# Substitutions in a nanobody directed at GldH

The surface covered by the nanobody lay mainly across the β-strands of GldH, a gliding motility lipoprotein from Cytophagales, and extended into the adjoining loops. It was chemically mixed, with exposed leucine, isoleucine and methionine side chains set among acidic and basic ones.

Target sequence: MNKSFAKMTLAFLVLSFTLASCGGSFYEKHEKVINKDDLPIWHISDVKKFTVDVKDNQAKYKLNLALRYASGVQKTNVSAYTLKLTTTTPSGKKTVKDYVIKLKDENGEFLGDPLGQIIDLMTLVEENYAFAETGKYTFEVIHNMPPNTSITGIMEAGLRIDQVENK

Starting nanobody (VHH, 121 residues): QVQLVESGGGLVQAGGSLRLSCAASGFDEKYAIMHWYRQAPGKEREWVAAIANVFGSTHYADSVKGRFTISRDNAKNTVYLQMNSLKPEDTAVYYCNVKYREFFAPKKDYWGQGTQVTVSS

This is the structural model for those sequences.
């Protein structure tokens, strides 16, 4: 694995000083939820799939779910999305977990990094995730917003995994 | 690499019309915010109009509202500014501007070379 993380040397606070220089991740990928209309519509049948090859199951990992979303979508006043993450291990074992991704803070201000109406949001969902097996894992992401089978305003969804430093 | 090329400027009498074009390339314009700015001699550059990257909603400075119309043709990667009921005060160099980013990439801000609009009485 030839990532730029080799340029990082120190703890979280010192890394924030060096973050101006760049950092890498163990895994990062995102998938578009853009249709040909002006309004992105994400149906629960549109499963975002990520395949991650884990070679070091003794390490701990941070899992982040990433969203690119449109602020000011007129049809709903949504302050959070629930995402369902299905994890399939190399041996075929499945785990399903829901994560609440907050879009607004307690004052009603949008969270994330905006450019106009488009906001990029990274949410840490697991701080010390352990892989029980080595090999190829499948992560599948859909929204879980009952009774809705479709939601508007999500343009991309992603998975970012960072290895926790040596312990 | 990003390129923005404005065209359609020129000399026009007050009350006339012009249509500016901005041909854009080198980025995914679906996620871009496209703007028109203008700068008169001796004045600061001022914002004129924007077309939002989501839903295509349009926004205008008060000084041009009702007279100017911004539009986009995604098939041609081109943004237009239709300028009607032109006034001598509209005389300026008009600049196309794009603001965009790839998911979690640094924000980017690009400018065209500008096109001169001169409105005579």

All structures were predicted, and all binding outcomes were computed from them rather than measured. Residues were numbered sequentially along each chain, without an antibody numbering scheme. Each design was made from, and compared with, the parent sequence, meaning the best design up to that point. The substitutions fell in the binder's three recognition loops, CDR1, CDR2 and CDR3.

## N53G

Scoring N53G suggested poorer binding to the target. Neither asparagine nor glycine at this CDR2 position made a lasting contact, and binder S57 even gained a hydrogen bond to target Q117, so the contacts did not explain the decline. Glycine may have made the loop more flexible and costlier to order. The starting sequence was retained.

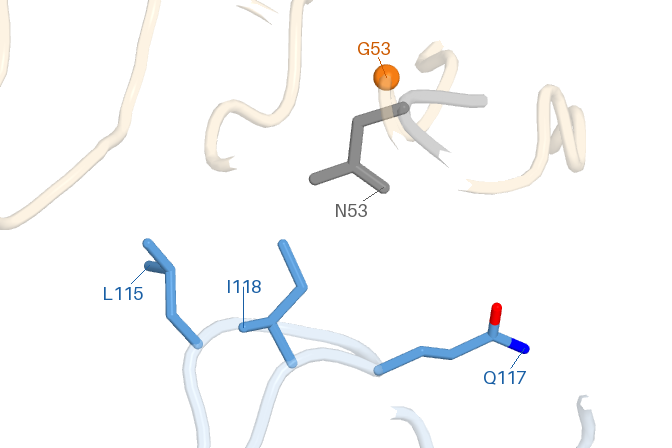
N53G near target L115, Q117 and I118, with the old side chain in gray, the new one in orange and target residues in blue. Dashes in these pictures mark polar contacts in a single prediction; the text follows the consensus of the predictions, so the two can differ.

## A52E

After A52E, the binder was predicted to hold the target more tightly than the parent sequence did. The CDR2 alanine had grazed target Q117, and the longer glutamate lightly reached both G116 and Q117. Elsewhere, binder D28 lost its salt bridge to target K32. Better reach toward the target loop may have helped, although such faint contacts offered little explanation. A52E was carried forward.

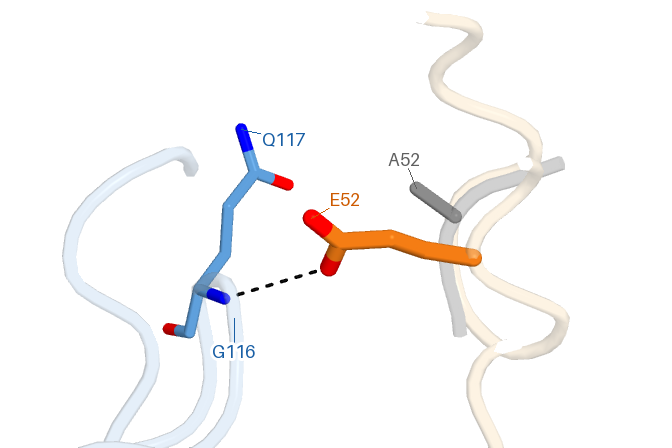
A52E beside target G116 and Q117.

## Y31N/F103Y/K107N

Y31N/F103Y/K107N made the nanobody a worse binder in the prediction. In CDR1, Y31 had rested against target R68 and M155, whereas asparagine only skimmed the surface. In CDR3, Y103 gained a hydrogen bond to target E156 but gave up the phenylalanine's packing against A66, L67 and D120. N107 lacked the lysine's salt bridge to target D113 and its hydrogen bond to the P114 backbone.

Binder F104 also lost its backbone hydrogen bond to target D120. New polar contacts from binder D28, K30 and R101 apparently did not compensate, and the set was discarded.

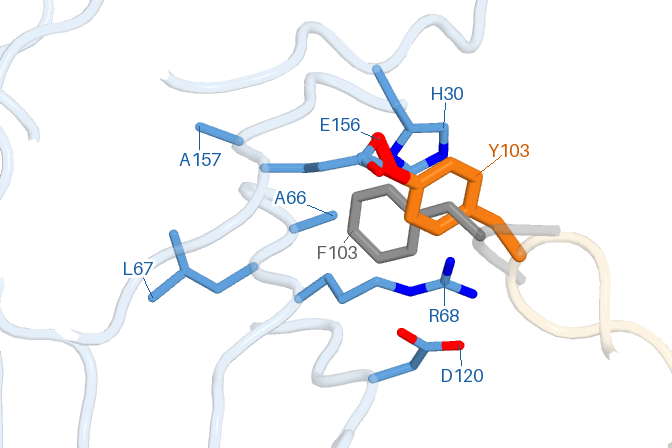
F103Y among target H30, A66, L67, R68, D120 and E156.

## V54W

Predicted binding strength for the V54W variant seemed level with that of the parent sequence. The CDR2 valine had lain against target I118, while tryptophan reached D38, P40 and M155 instead, and binder E52 settled onto target G116. The larger side chain appeared to exchange one patch for another without net benefit, and it was not adopted here.

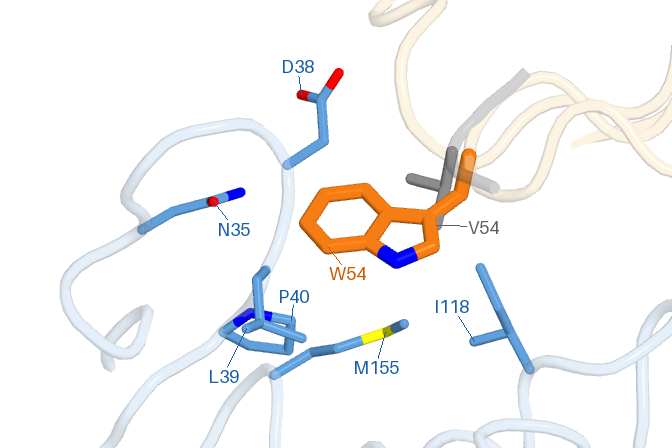
V54W with target D38, P40, I118 and M155.

## E52M/F103E/K107F

With E52M/F103E/K107F, computed binding deteriorated sharply. No reliable complex emerged, so only the old contacts could guide interpretation. F103E replaced a well-packed ring with a negative charge near target D120 and E156, and K107F removed the charge paired with target D113. Both were plausible causes, though neither could be separated from E52M in CDR2. The parent sequence stood.

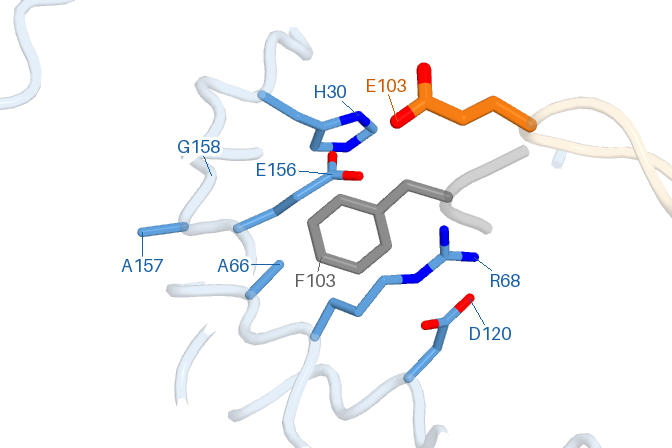
F103E, overlaid on the parent pose, with target H30, A66, R68, D120 and E156.

## F103Y

Evaluation of F103Y alone pointed to weaker predicted binding. Tyrosine preserved packing against target H30, A66, L67, R68 and E156 and added a hydrogen bond to the L67 backbone, but it lost contact with D120. Since the two side chains differ only by a hydroxyl, accommodating that polar group may have cost more than the hydrogen bond returned. Phenylalanine was kept.

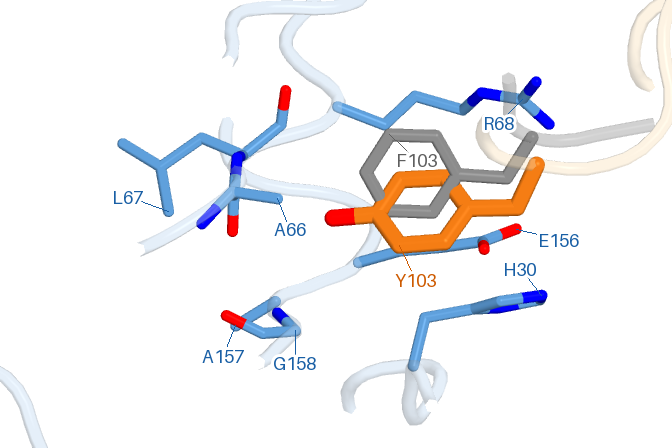
F103Y with target H30, A66, L67, R68 and E156.

## F55W/R101E/F104M/K107S

After F55W/R101E/F104M/K107S, the binder was expected to hold the target far more loosely, and its placement became uncertain. Binder R101 had formed salt bridges with target D113 and D120, and K107 another with D113. Reversing one charge and removing the other probably turned attraction into repulsion. The design also altered F55, which had met target V73, and F104, which had covered target A66 and D120 through M122, so no single cause was established. None of these substitutions was kept.

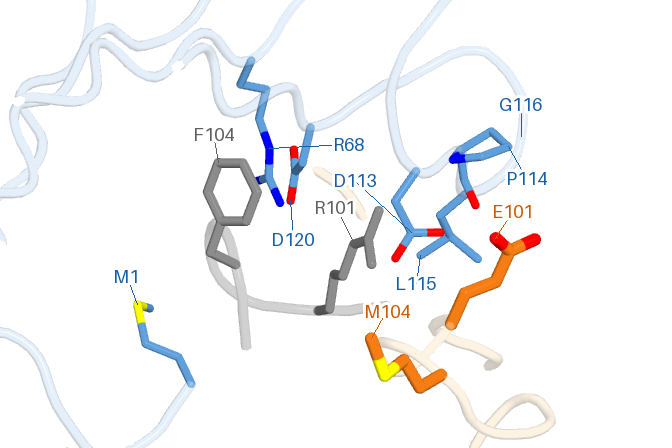
R101E and F104M, overlaid on the parent pose, with target R68, D113, P114, L115 and D120.

## F55L/S57I/F104I/D109S

As modelled, F55L/S57I/F104I/D109S made the nanobody bind better. In CDR2, L55 lay against target L39 and I118 in place of V73, I57 packed against target Q117, which serine had only brushed, and E52 closed onto target G116. In CDR3, I104 lost target L121 but retained A66, D120 and M122, along with the backbone hydrogen bond to D120. Binder position 109 made no persistent contact in either form.

An aromatic ring thus seemed dispensable at position 104. Closer CDR2 packing may have supplied the gain, but no substitution was isolated, and all four entered the parent sequence.

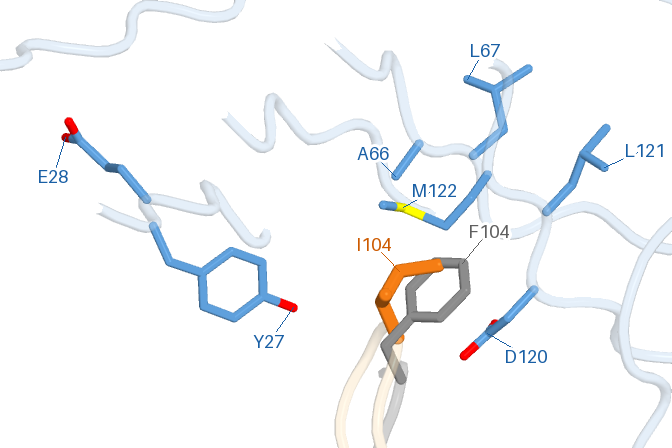
F104I with target A66, D120, L121 and M122.

## Y31N/L55M/E102N

Computed binding strength for Y31N/L55M/E102N appeared far lower than for the parent sequence, with no dependable bound arrangement. Binder Y31 had covered target R68, I118 and M155, L55 had met L39 and I118, and E102 in CDR3 had made only glancing contacts. Y31N had now appeared in two unfavorable designs, consistent with a need for the broad tyrosine ring, although it was accompanied by other changes both times. The design was set aside.

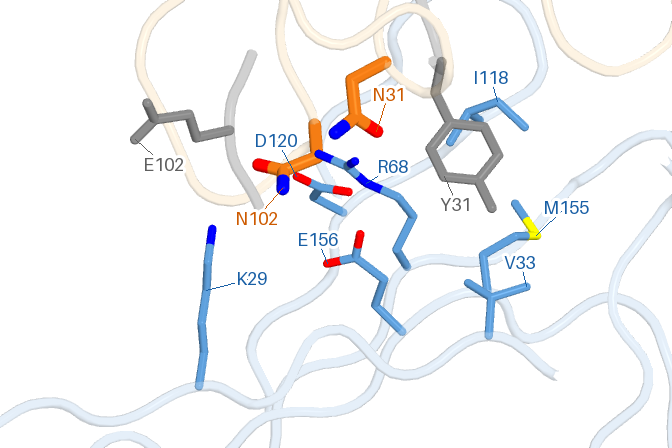
Y31N and E102N, overlaid on the parent pose, with target K29, R68, I118, D120 and M155.

## E29F/V54W/L55F

With E29F/V54W/L55F, predicted binding improved over the parent sequence. V54 had made no stable contact in this parent, whereas tryptophan spread across target I34, P40, I118 and M155. The restored F55 lay against target A70, V73 and M155, replacing leucine's contacts with L39 and I118. In CDR1, E29F gave up a salt bridge to target R68 without forming a steady replacement. Binder R101 lost its backbone hydrogen bond to target R68 but gained packing against L115 and a hydrogen bond to the I118 backbone.

The neighboring rings plausibly buried this nonpolar patch more fully. Because V54W alone had been neutral earlier, any benefit from it probably depended on the surrounding sequence. All three substitutions were carried forward.

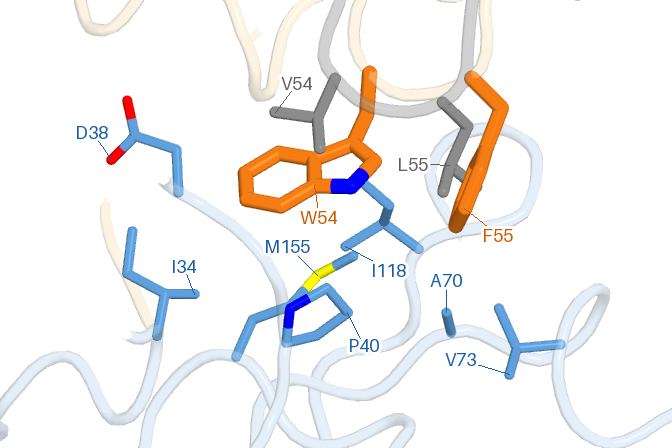
L55F and V54W with target I34, P40, A70, V73, I118 and M155.

## I57Q/Y100D/R101P/K107A

Scoring I57Q/Y100D/R101P/K107A suggested much poorer binding, and the binder could not be placed reliably. R101P and K107A removed the salt bridges to target D113 and D120, while Y100D added a negative charge at a neighboring position that had grazed target L115. Proline may also have distorted CDR3, and I57Q replaced the side chain resting on target Q117. Loss of charge pairing was again a likely contributor. The parent sequence was unchanged.

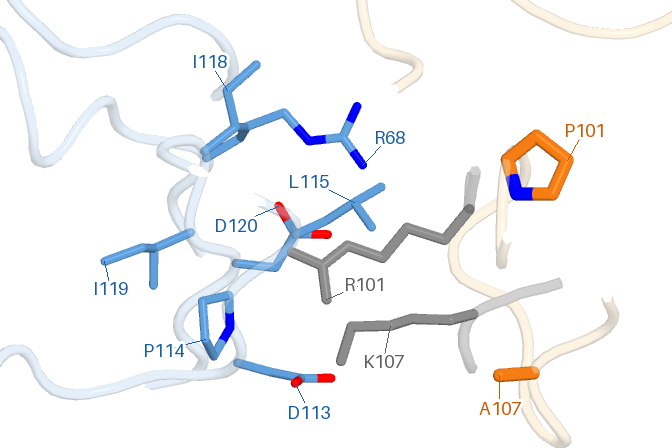
R101P and K107A, overlaid on the parent pose, with target D113, P114, L115, I118 and D120.

## F55L/K99R/F103D/A105P

After F55L/K99R/F103D/A105P, the modelled grip on the target was far looser, and no trustworthy complex was obtained. F103D put a short carboxylate where a ring had fitted against target H30, A66, L67, R68 and E156, making it the likeliest cause. By comparison, L55 had been tolerated in an earlier background, K99 had only brushed target L115, and A105 had no lasting contact, although proline there could have reshaped CDR3. The substitutions were dropped.

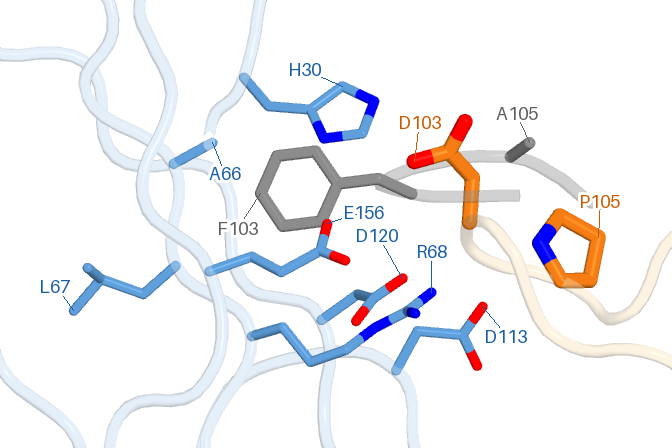
F103D and A105P, overlaid on the parent pose, with target H30, A66, L67, R68 and E156.

## I33F/K99H/Y100F/F103L

I33F/K99H/Y100F/F103L was predicted to make the nanobody bind much worse, leaving its position on the target unresolved. Binder I33 in CDR1 had packed against target L115, which K99 and Y100 also touched lightly, so three substitutions reshaped the surroundings of one target leucine. F103L kept a nonpolar side chain but removed the flat ring. Crowding around target L115 or a poorer fit at binder position 103 could each have contributed. The parent sequence was retained.

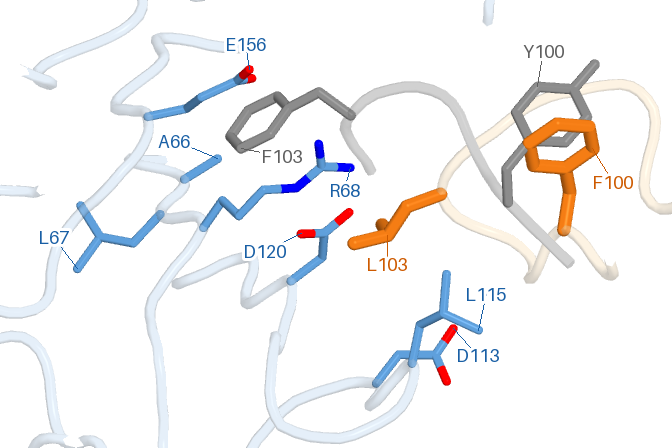
F103L and Y100F, overlaid on the parent pose, with target A66, L67, R68, L115 and E156.

## K30H/I33E/E52D/W54I

Predicted binding strength for K30H/I33E/E52D/W54I seemed far below that of the parent sequence. In CDR1, H30 still touched target D38 but lacked the lysine's salt bridge, and E33 only grazed target L115, where isoleucine had packed. In CDR2, the shorter D52 lost the packing against target G116 and the hydrogen bond to the Q117 backbone. I54 met target Q117, I118 and M155 but no longer reached I34 or P40.

Nearby contacts also shifted: binder N53 gained target I118, while F55 lost A70 and I57 lost Q117. The decline probably reflected accumulated losses across both loops, and the design was not kept.

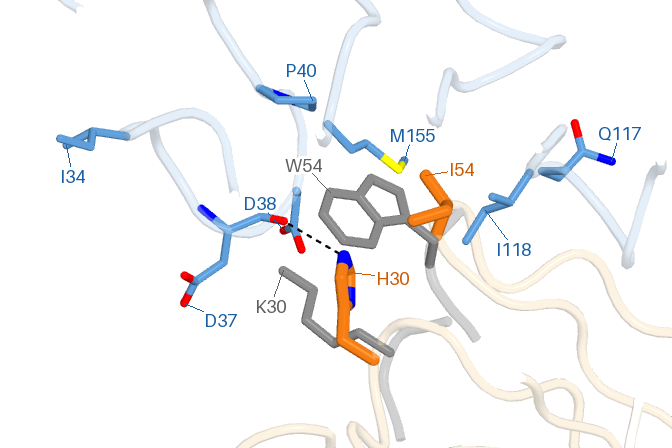
W54I and K30H with target I34, D38, P40, Q117, I118 and M155.

## N53V

With N53V, computed binding held about steady against the parent sequence. Neither residue at this CDR2 position engaged the target consistently. The contrast with N53G suggested that loop flexibility mattered more here than the asparagine amide, although the two designs had different parents. Asparagine was retained.

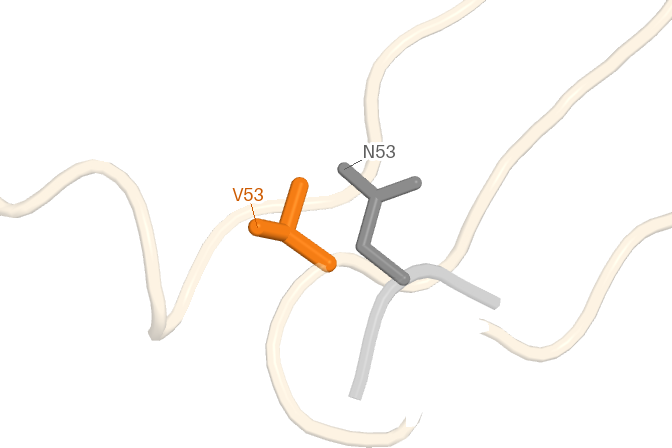
N53V, with no target residue close enough to be drawn.

## The resulting sequence and the preferences of GldH

The best design was the one produced by E29F/V54W/L55F. It differed from the start by E29F/A52E/V54W/S57I/F104I/D109S, had a confidently modelled interface and was predicted to bind far better than the starting nanobody.

Final sequence: QVQLVESGGGLVQAGGSLRLSCAASGFDFKYAIMHWYRQAPGKEREWVAAIENWFGITHYADSVKGRFTISRDNAKNTVYLQMNSLKPEDTAVYYCNVKYREFIAPKKSYWGQGTQVTVSS

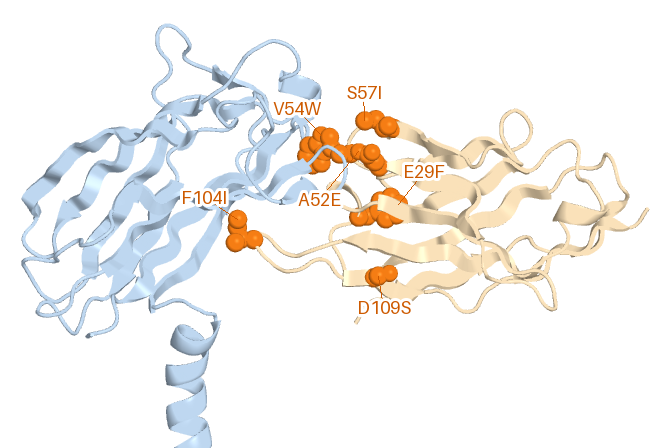
The final complex, with the target in pale blue, the binder in pale orange and the side chains that differ from the start as orange spheres.

In CDR3, the predictions favored positive side chains at R101 and K107, facing the acidic patch of target D113 and D120, and phenylalanine at 103, lying across the target strands. Binder position 104 suited a nonpolar residue, either isoleucine or phenylalanine, with its backbone bonded to target D120.

In CDR2, they favored W54 and F55 together over the nonpolar surface around target M155, with E52 and I57 against the target's G116 and Q117 loop. In CDR1, they favored keeping the Y31 ring over target R68, I118 and M155 and the nonpolar I33 against target L115, while binder D28 and K30 paired with target K32 and D38, respectively. F29 and S109 were carried along without evidence of an individual contribution.

The predictions disfavored glycine at binder position 53 and even an added hydroxyl at 103. They also went against designs that put acidic residues at 33, 101 or 103, removed the charge at 107 or replaced the ring at 31 with asparagine, although these lessons rested on combined substitutions and were less certain for any one position.